Interviewer: The target is a thioesterase from Pseudomonadota, with this sequence: MSLYPFKKYSATVPTQWVDFNGHMNTKYYGLVIYDAHIDFTEHLDLGERYRYANNCSKALVESHCIFERELCEGDEIEVVSWLLYVDEKRIHTFHEIYCTNKGYRAAAGEHLDLHIDLATRRVSPFPSEVLERLKVIEQQFCQLPKPVKVGSTIKIPSIT

The starting binder is: SEIYNVVTNWIDPDGIFHQHTRLATDDDADEIEAFVAPIDADDVVVEWYDKDGNLLETKYYKLH

Structure prediction before any mutation:
Amino acid sequence: MSLYPFKKYSATVPTQWVDFNGHMNTKYYGLVIYDAHIDFTEHLDLGERYRYANNCSKALVESHCIFERELCEGDEIEVVSWLLYVDEKRIHTFHEIYCTNKGYRAAAGEHLDLHIDLATRRVSPFPSEVLERLKVIEQQFCQLPKPVKVGSTIKIPSIT
Amino acid sequence: SEIYNVVTNWIDPDGIFHQHTRLATDDDADEIEAFVAPIDADDVVVEWYDKDGNLLETKYYKLH
Repeated sequence: MSLYPFKKYSATVPTQWVDFNGHMNTKYYGLVIYDAHIDFTEHLDLGERYRYANNCSKALVESHCIFERELCEGDEIEVVSWLLYVDEKRIHTFHEIYCTNKGYRAAAGEHLDLHIDLATRRVSPFPSEVLERLKVIEQQFCQLPKPVKVGSTIKIPSIT
Repeated sequence: SEIYNVVTNWIDPDGIFHQHTRLATDDDADEIEAFVAPIDADDVVVEWYDKDGNLLETKYYKLH
């Protein structure tokens, strides 16, 4: 069994995220996915240490979120993250919010990021050794069954 | 006042809510965003935002 897909983020839905109907507001689904995306970025060694060592970062240029089921105060959630595709300048990730106490997927988000040279503020290629490492990780994810509704709007060159 | 983000919202045939966000391009004066949603989508709403998050324009599309 692979150690992927990646899991780190978990939370209990707090009162502050819930609207007057007792359901988690859509904006907080986005916040959860964003925080899990940061966790996964750190896991891929593309976080703050990478930025300082290489003077590079990545920038989100496209996202697609689907909101499948409601979440309520006190629900236990976890996020499962995927590396779907990487090439010389693109990284495409997918994050699923699961309601673990009720046993369903509540939402999912696809992110497309471009690699950026911070000195020029332009899109730039990954260093070759970094890209090779990321491609090994991508291949491990390719061995797993694809999540439902991956690639429905954001196009991935190797997944059509 | 310059368009920075384009957000497209729709409901698919299964009743699932979708939200797509992308950075604006030079072509955003055209109605290209109306075609991000699938042809069978319901309640298509396109929103244009500036870099500070201010809503600049909203359009509603009845695709089918």

All structures and binding outcomes here are computed predictions, untested by experiment. What does the binder substitution F17K do?

Designer: It is predicted to strengthen binding, and becomes the running best. On the binder's second strand, lysine keeps phenylalanine's backbone hydrogen bond and packing with target F67. Binder Q19 now also touches F67, while binder W10 loses its packing against target H64. A flexible chain may fit beside F67 more easily than a second ring.

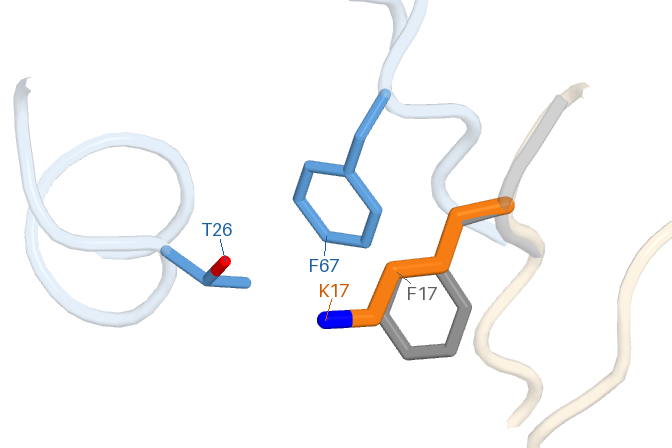
F17K beside target T26 and F67, with the old side chain gray, the new one orange and target residues blue. The close-ups each come from a single predicted structure, whose polar contacts are dashed; the text goes by what most predictions agree on, which may be fewer bonds.

Interviewer: With K17 carried forward, what about H20L?

Designer: It ranks lower. Histidine, on the same strand, hydrogen-bonds to target E62. Leucine keeps the packing against target E62 and T153 and adds H64, but cannot make that bond. New salt bridges, binder R22 to target E62 and binder D27 to target R122, apparently fail to compensate.

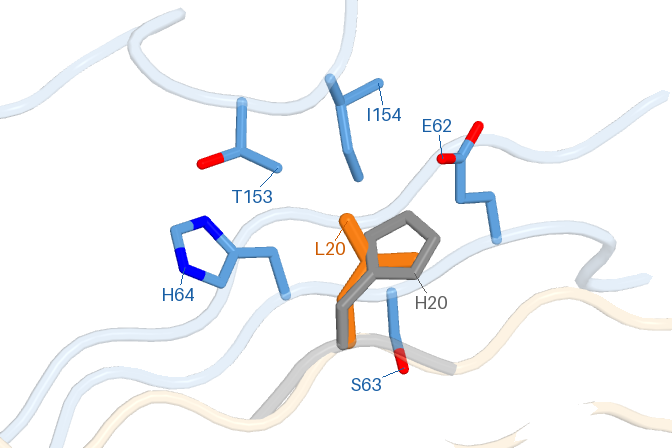
H20L with target E62, H64 and T153.

Interviewer: And T21L, next along the strand?

Designer: The ranking is about level, so threonine stays. Either residue pairs with target S63 through the backbone, which may explain the tolerance. Elsewhere, gains such as binder L23 touching target L60 accompany the loss of binder H20's contact with target T153.

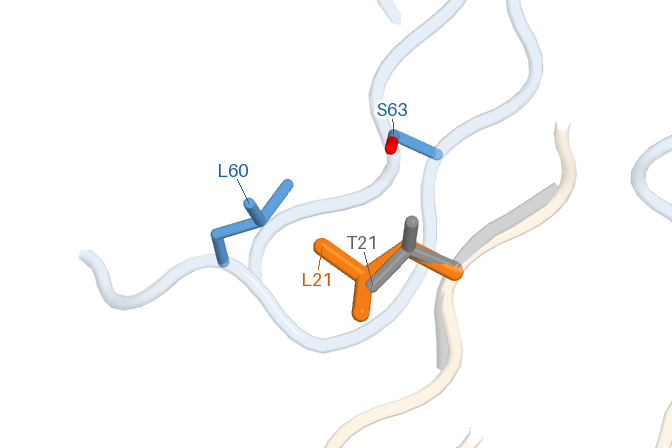
T21L near target L60 and S63.

Interviewer: How does Q19E fare?

Designer: Predicted binding is essentially unchanged, and it is not kept. Glutamate retains glutamine's backbone bond to target C65 and its packing against target F67. The two have similar shapes, and the charge seems to matter little.

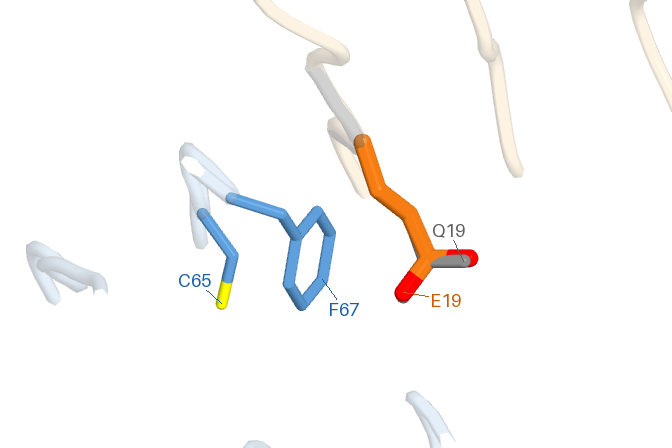
Q19E beside target C65 and F67.

Interviewer: What about K17R+T21K+L23V together?

Designer: This candidate is predicted to weaken binding. The three positions keep their backbone bonds to target F67, S63 and V61, and packing against F67 and V61 persists. The contacts neither explain the drop nor single out a substitution.

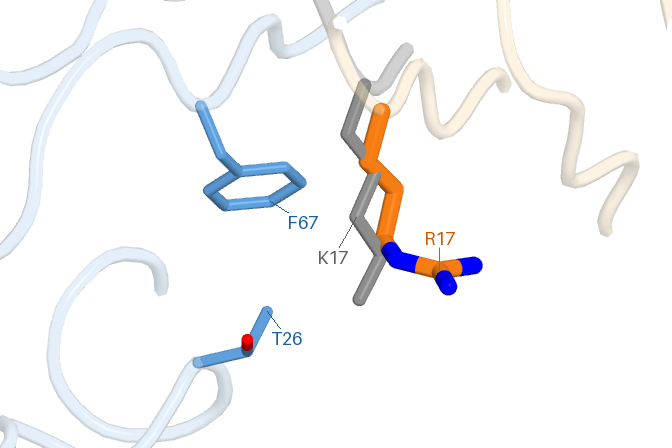
K17R with target T26 and F67.

Interviewer: And W10Y+K17F+L23R?

Designer: It ranks below the running best. On the binder's first strand, tyrosine only grazes target H64 and T153, as tryptophan does. Binder positions 17 and 23 keep their contacts with target F67 and V61. Undoing F17K plausibly contributes, though the other substitutions' effects cannot be separated.

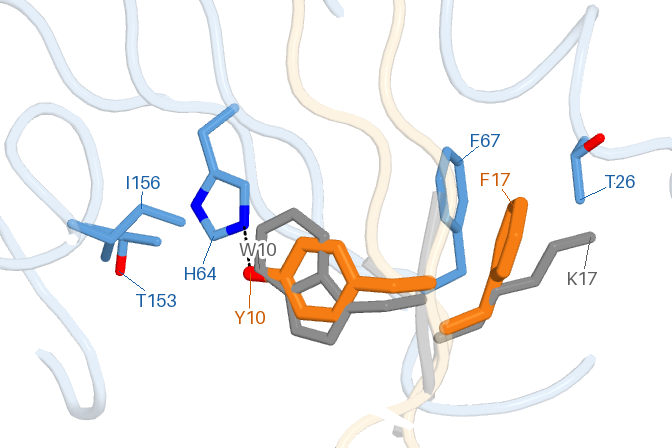
K17F and W10Y among target T26, H64, F67 and T153.

Interviewer: What happens with K17M+H18L+R22Y?

Designer: It ranks far lower, and the binder can no longer be placed reliably. In the running best, binder K17 pairs with target F67, binder H18 hydrogen-bonds to target H64 and rests against H64 and I66, and binder R22 skims target V61 and E62. Leucine cannot make histidine's side-chain bond, but this candidate alone cannot assign blame.

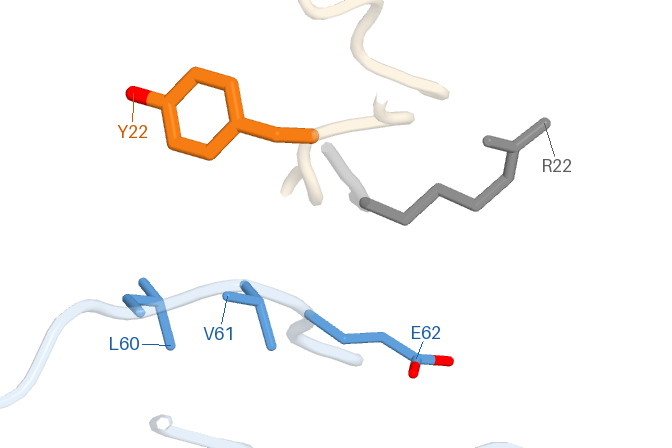
R22Y near target L60, V61 and E62, with the variant laid onto the earlier design's pose.

Interviewer: How about D12E+D14N+K17L?

Designer: Binding is predicted to weaken. Binder E12 preserves the first strand's salt bridge to target K149, while the binder loop's faint contact with K149 disappears with N14. Binder L17 still pairs with target F67, but binder Q19 stops touching that ring. Losing either the loop's negative charge or the lysine could be responsible.

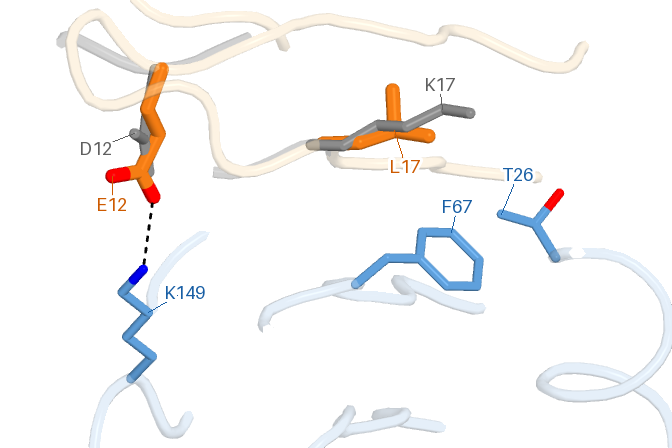
K17L and D12E with target T26, F67 and K149.

Interviewer: What does H18L do alone?

Designer: It is predicted to weaken binding sharply, leaving no trustworthy bound arrangement. So this substitution could by itself account for the fall of K17M+H18L+R22Y. Histidine's hydrogen bond to target H64 and its fit against H64 and I66 probably matter, and a branched, nonpolar chain seems a poor replacement.

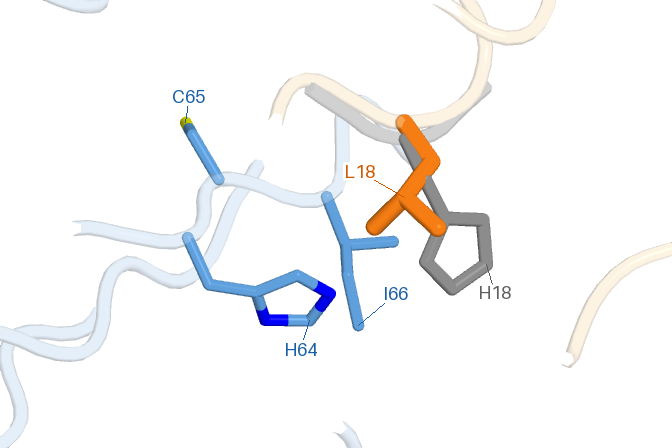
H18L beside target H64, C65 and I66.

Interviewer: And H18Y?

Designer: That ranks lower, though less severely than leucine. Tyrosine still lies against target H64 and I66, but hydrogen-bonds to target K149 instead of H64. Binder H20 picks up a bond to H64. The ring seems to preserve the packing, while the new bonds do not make up for the original.

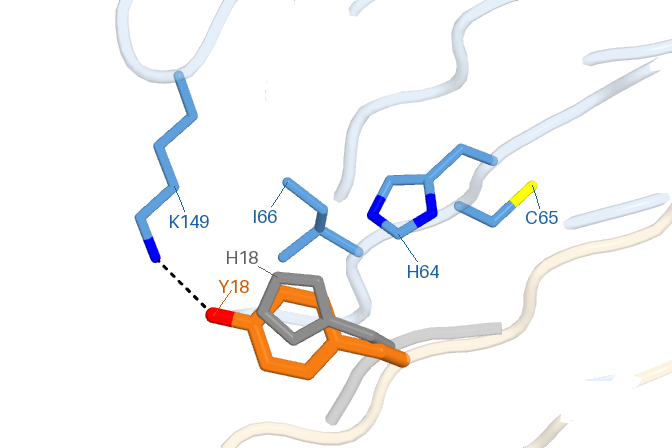
H18Y with target H64, I66 and K149.

Interviewer: Where does D12V+K17Y+R22Y land?

Designer: Far below the running best, with a placement too uncertain to read new contacts from. Valine cannot form binder D12's salt bridge to target K149, and bulky rings replace the flexible, positive chains near target F67 and E62. Any of these could contribute.

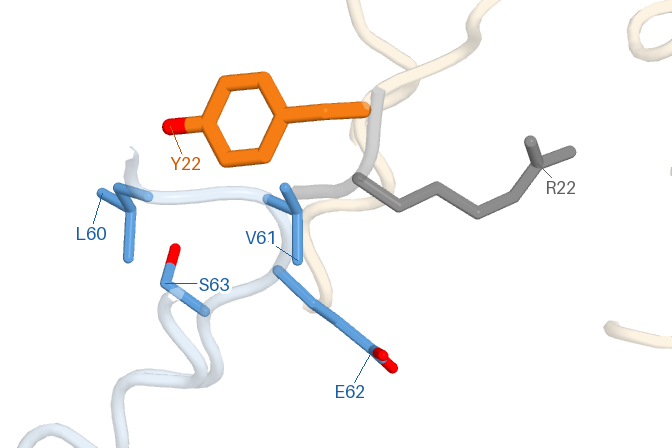
R22Y near target V61, E62 and S63, with the variant superimposed on the earlier design's pose.

Interviewer: What about K17Y by itself?

Designer: Weaker binding is predicted. Tyrosine keeps the backbone bond and packing with target F67, but binder Q19 loses its contact there. That contact is also absent with the starting phenylalanine, suggesting that a ring at binder position 17 hinders its strand neighbour's approach.

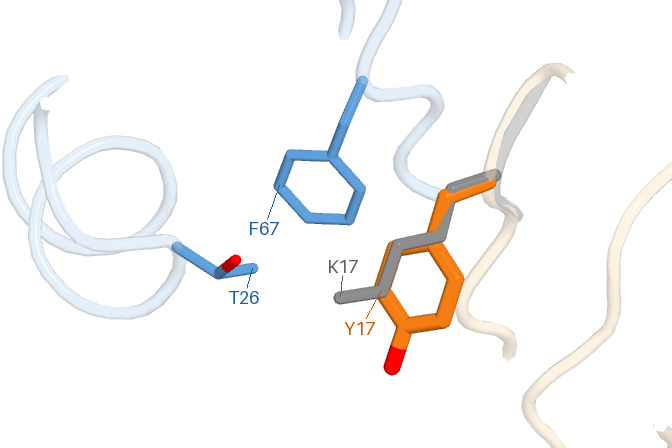
K17Y beside target T26 and F67.

Interviewer: And K17F+Q19E+L23P?

Designer: This candidate ranks much lower. Binder F17 still pairs with target F67, while binder E19 keeps its bond to target C65 but leaves F67. Proline loses leucine's backbone bond to target V61 and hardly reaches that residue. Since Q19E alone is neutral, the restored ring and the proline are the likelier causes.

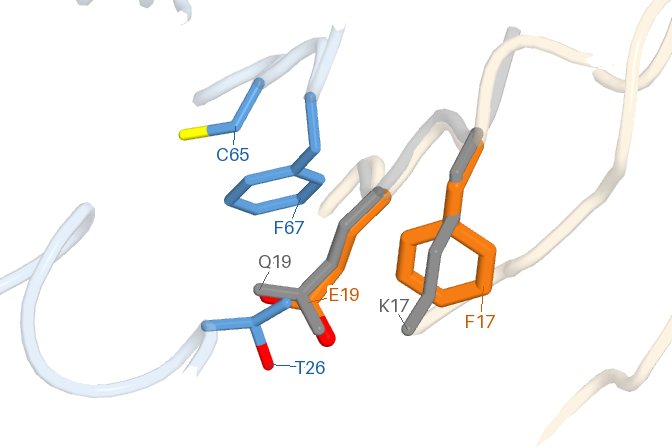
Q19E and K17F with target T26, C65 and F67.

Interviewer: How does H18M compare?

Designer: It is predicted to weaken binding. Methionine keeps the packing against target H64 and I66 but loses the hydrogen bond to H64. Its flexibility may explain why it fares better than leucine. Across these replacements and tyrosine, histidine's advantage appears to be supplying both the packing and that particular bond.

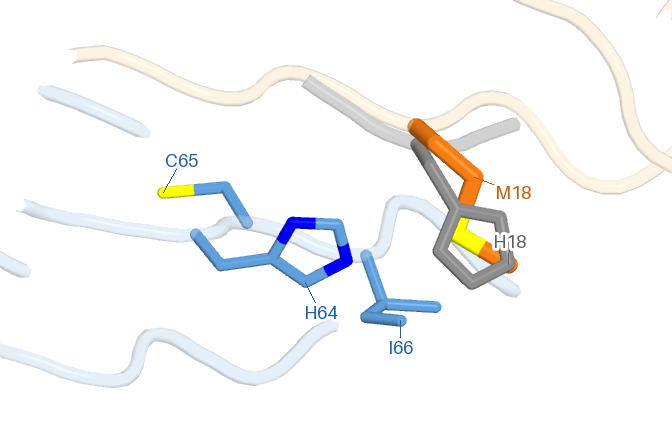
H18M near target H64, C65 and I66.

Interviewer: What comes of W10E+K17F+H20Q?

Designer: A large fall in rank, with no dependable model of the complex. The candidate removes a large ring from the binder's first strand, restores phenylalanine beside target F67 and replaces the histidine that bonds to target E62. How the loss divides among them is unclear.

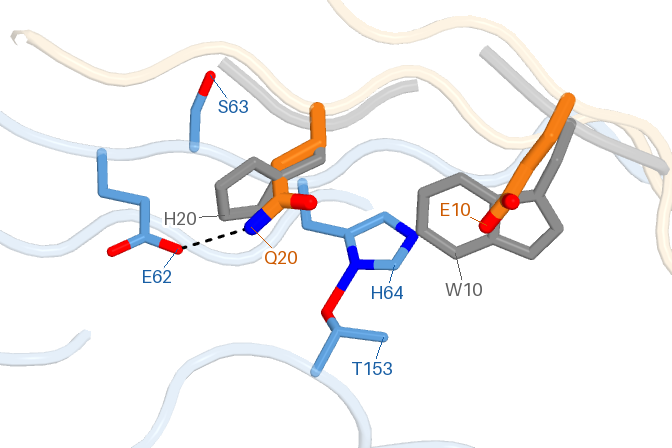
H20Q and W10E with target E62, H64 and T153.

Interviewer: And R22S?

Designer: It ranks lower. Arginine only brushes target V61 and E62, whereas serine sits against E62, and binder W10 and H20 gain contacts with target H64. Those changes do not explain the result. Arginine's positive charge may favor the acidic E62 even without a steady salt bridge.

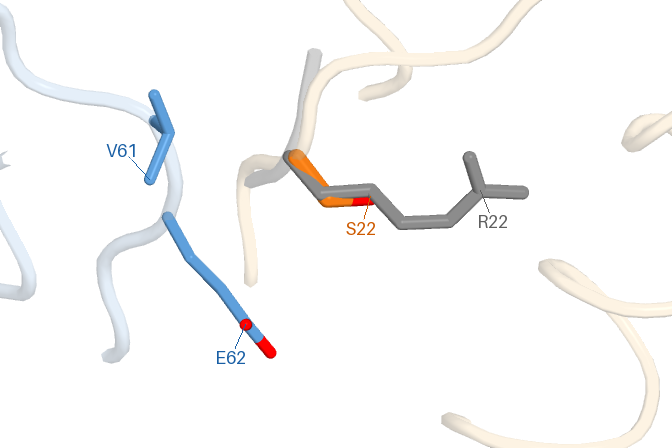
R22S beside target V61 and E62.

Interviewer: What about Q19L+P38G+K51E?

Designer: It is predicted to strengthen binding greatly, and all three substitutions enter the running best. Leucine keeps the backbone bond to target C65 and offers target F67 a fully nonpolar partner. Binder W10 gains packing against target H64, and binder I16 against target I66, while binder H20 leaves target T153.

Binder positions 38, in the helix, and 51, in a loop, have no stable target contact before or after. Removing a helical proline or reversing a charge could act through the binder's fold, so leucine cannot take sole credit.

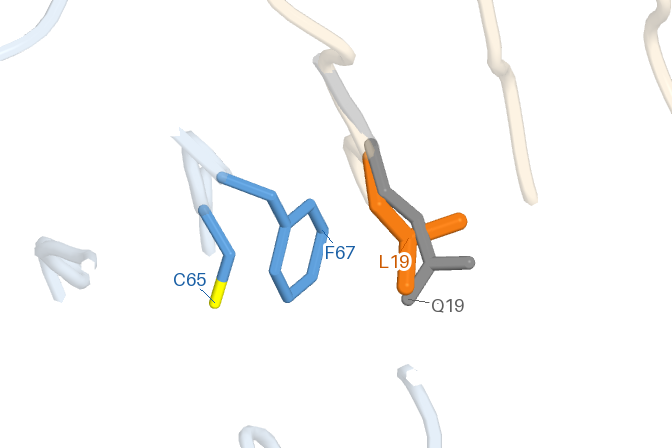
Q19L with target C65 and F67.

Interviewer: On that background, what does E31I do?

Designer: It ranks about the same and is not carried forward. Neither residue at this helix position holds a contact with the target, which fits the outcome. Binder I16 loses its packing against target I66 at no evident cost.

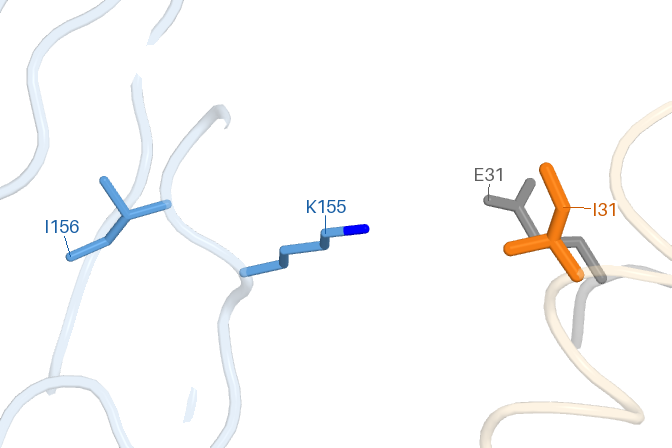
E31I with target K155 and I156.

Interviewer: And L23P alone?

Designer: Predicted binding weakens. Proline still touches target V61, but the backbone bond is gone, as is binder R22's packing against target E62. Proline has no backbone amide hydrogen to donate and fits strands poorly, so it probably loosens this end of the pairing.

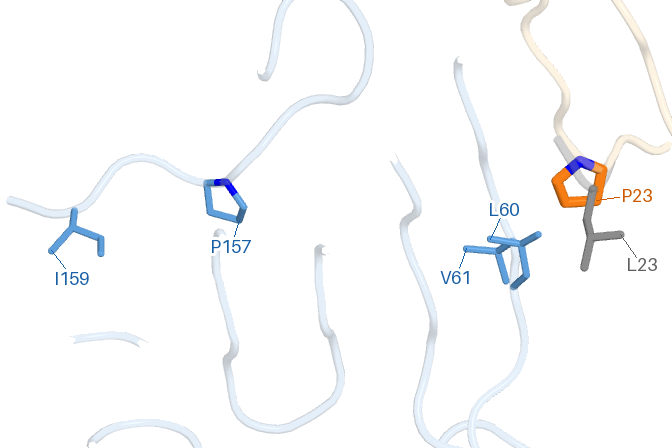
L23P among target L60, V61, P157 and I159.

Interviewer: Which design ranks highest overall?

Designer: The one carrying F17K+Q19L+P38G+K51E, which ranks far above the start and has a confidently predicted interface: SEIYNVVTNWIDPDGIKHLHTRLATDDDADEIEAFVAGIDADDVVVEWYDEDGNLLETKYYKLH

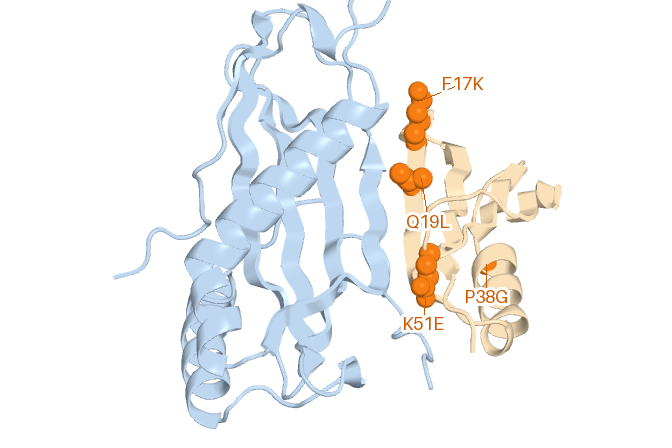
The whole final complex, with the target pale blue, the binder pale orange and side chains that differ from the start as orange spheres.

Interviewer: So what does this target want from a binder?

Designer: The predictions favor a strand paired along the target's own, with binder positions 17, 19, 21 and 23 making backbone bonds to target F67, C65, S63 and V61, respectively. Between them, they favor histidine at binder position 18, bonding to target H64 and packing against I66, and histidine at binder position 20, bonding to target E62.

Beside target F67, binder position 17 does better with lysine than with phenylalanine or tyrosine. The best design has leucine at 19, though its contribution is not isolated. Binder position 21 accepts threonine or leucine, 22 prefers arginine to serine, and leucine at 23 covers target V61.

The predictions argue against those aromatic rings at binder position 17, proline at 23, and trading either histidine's hydrogen bond for nonpolar bulk, above all leucine at 18.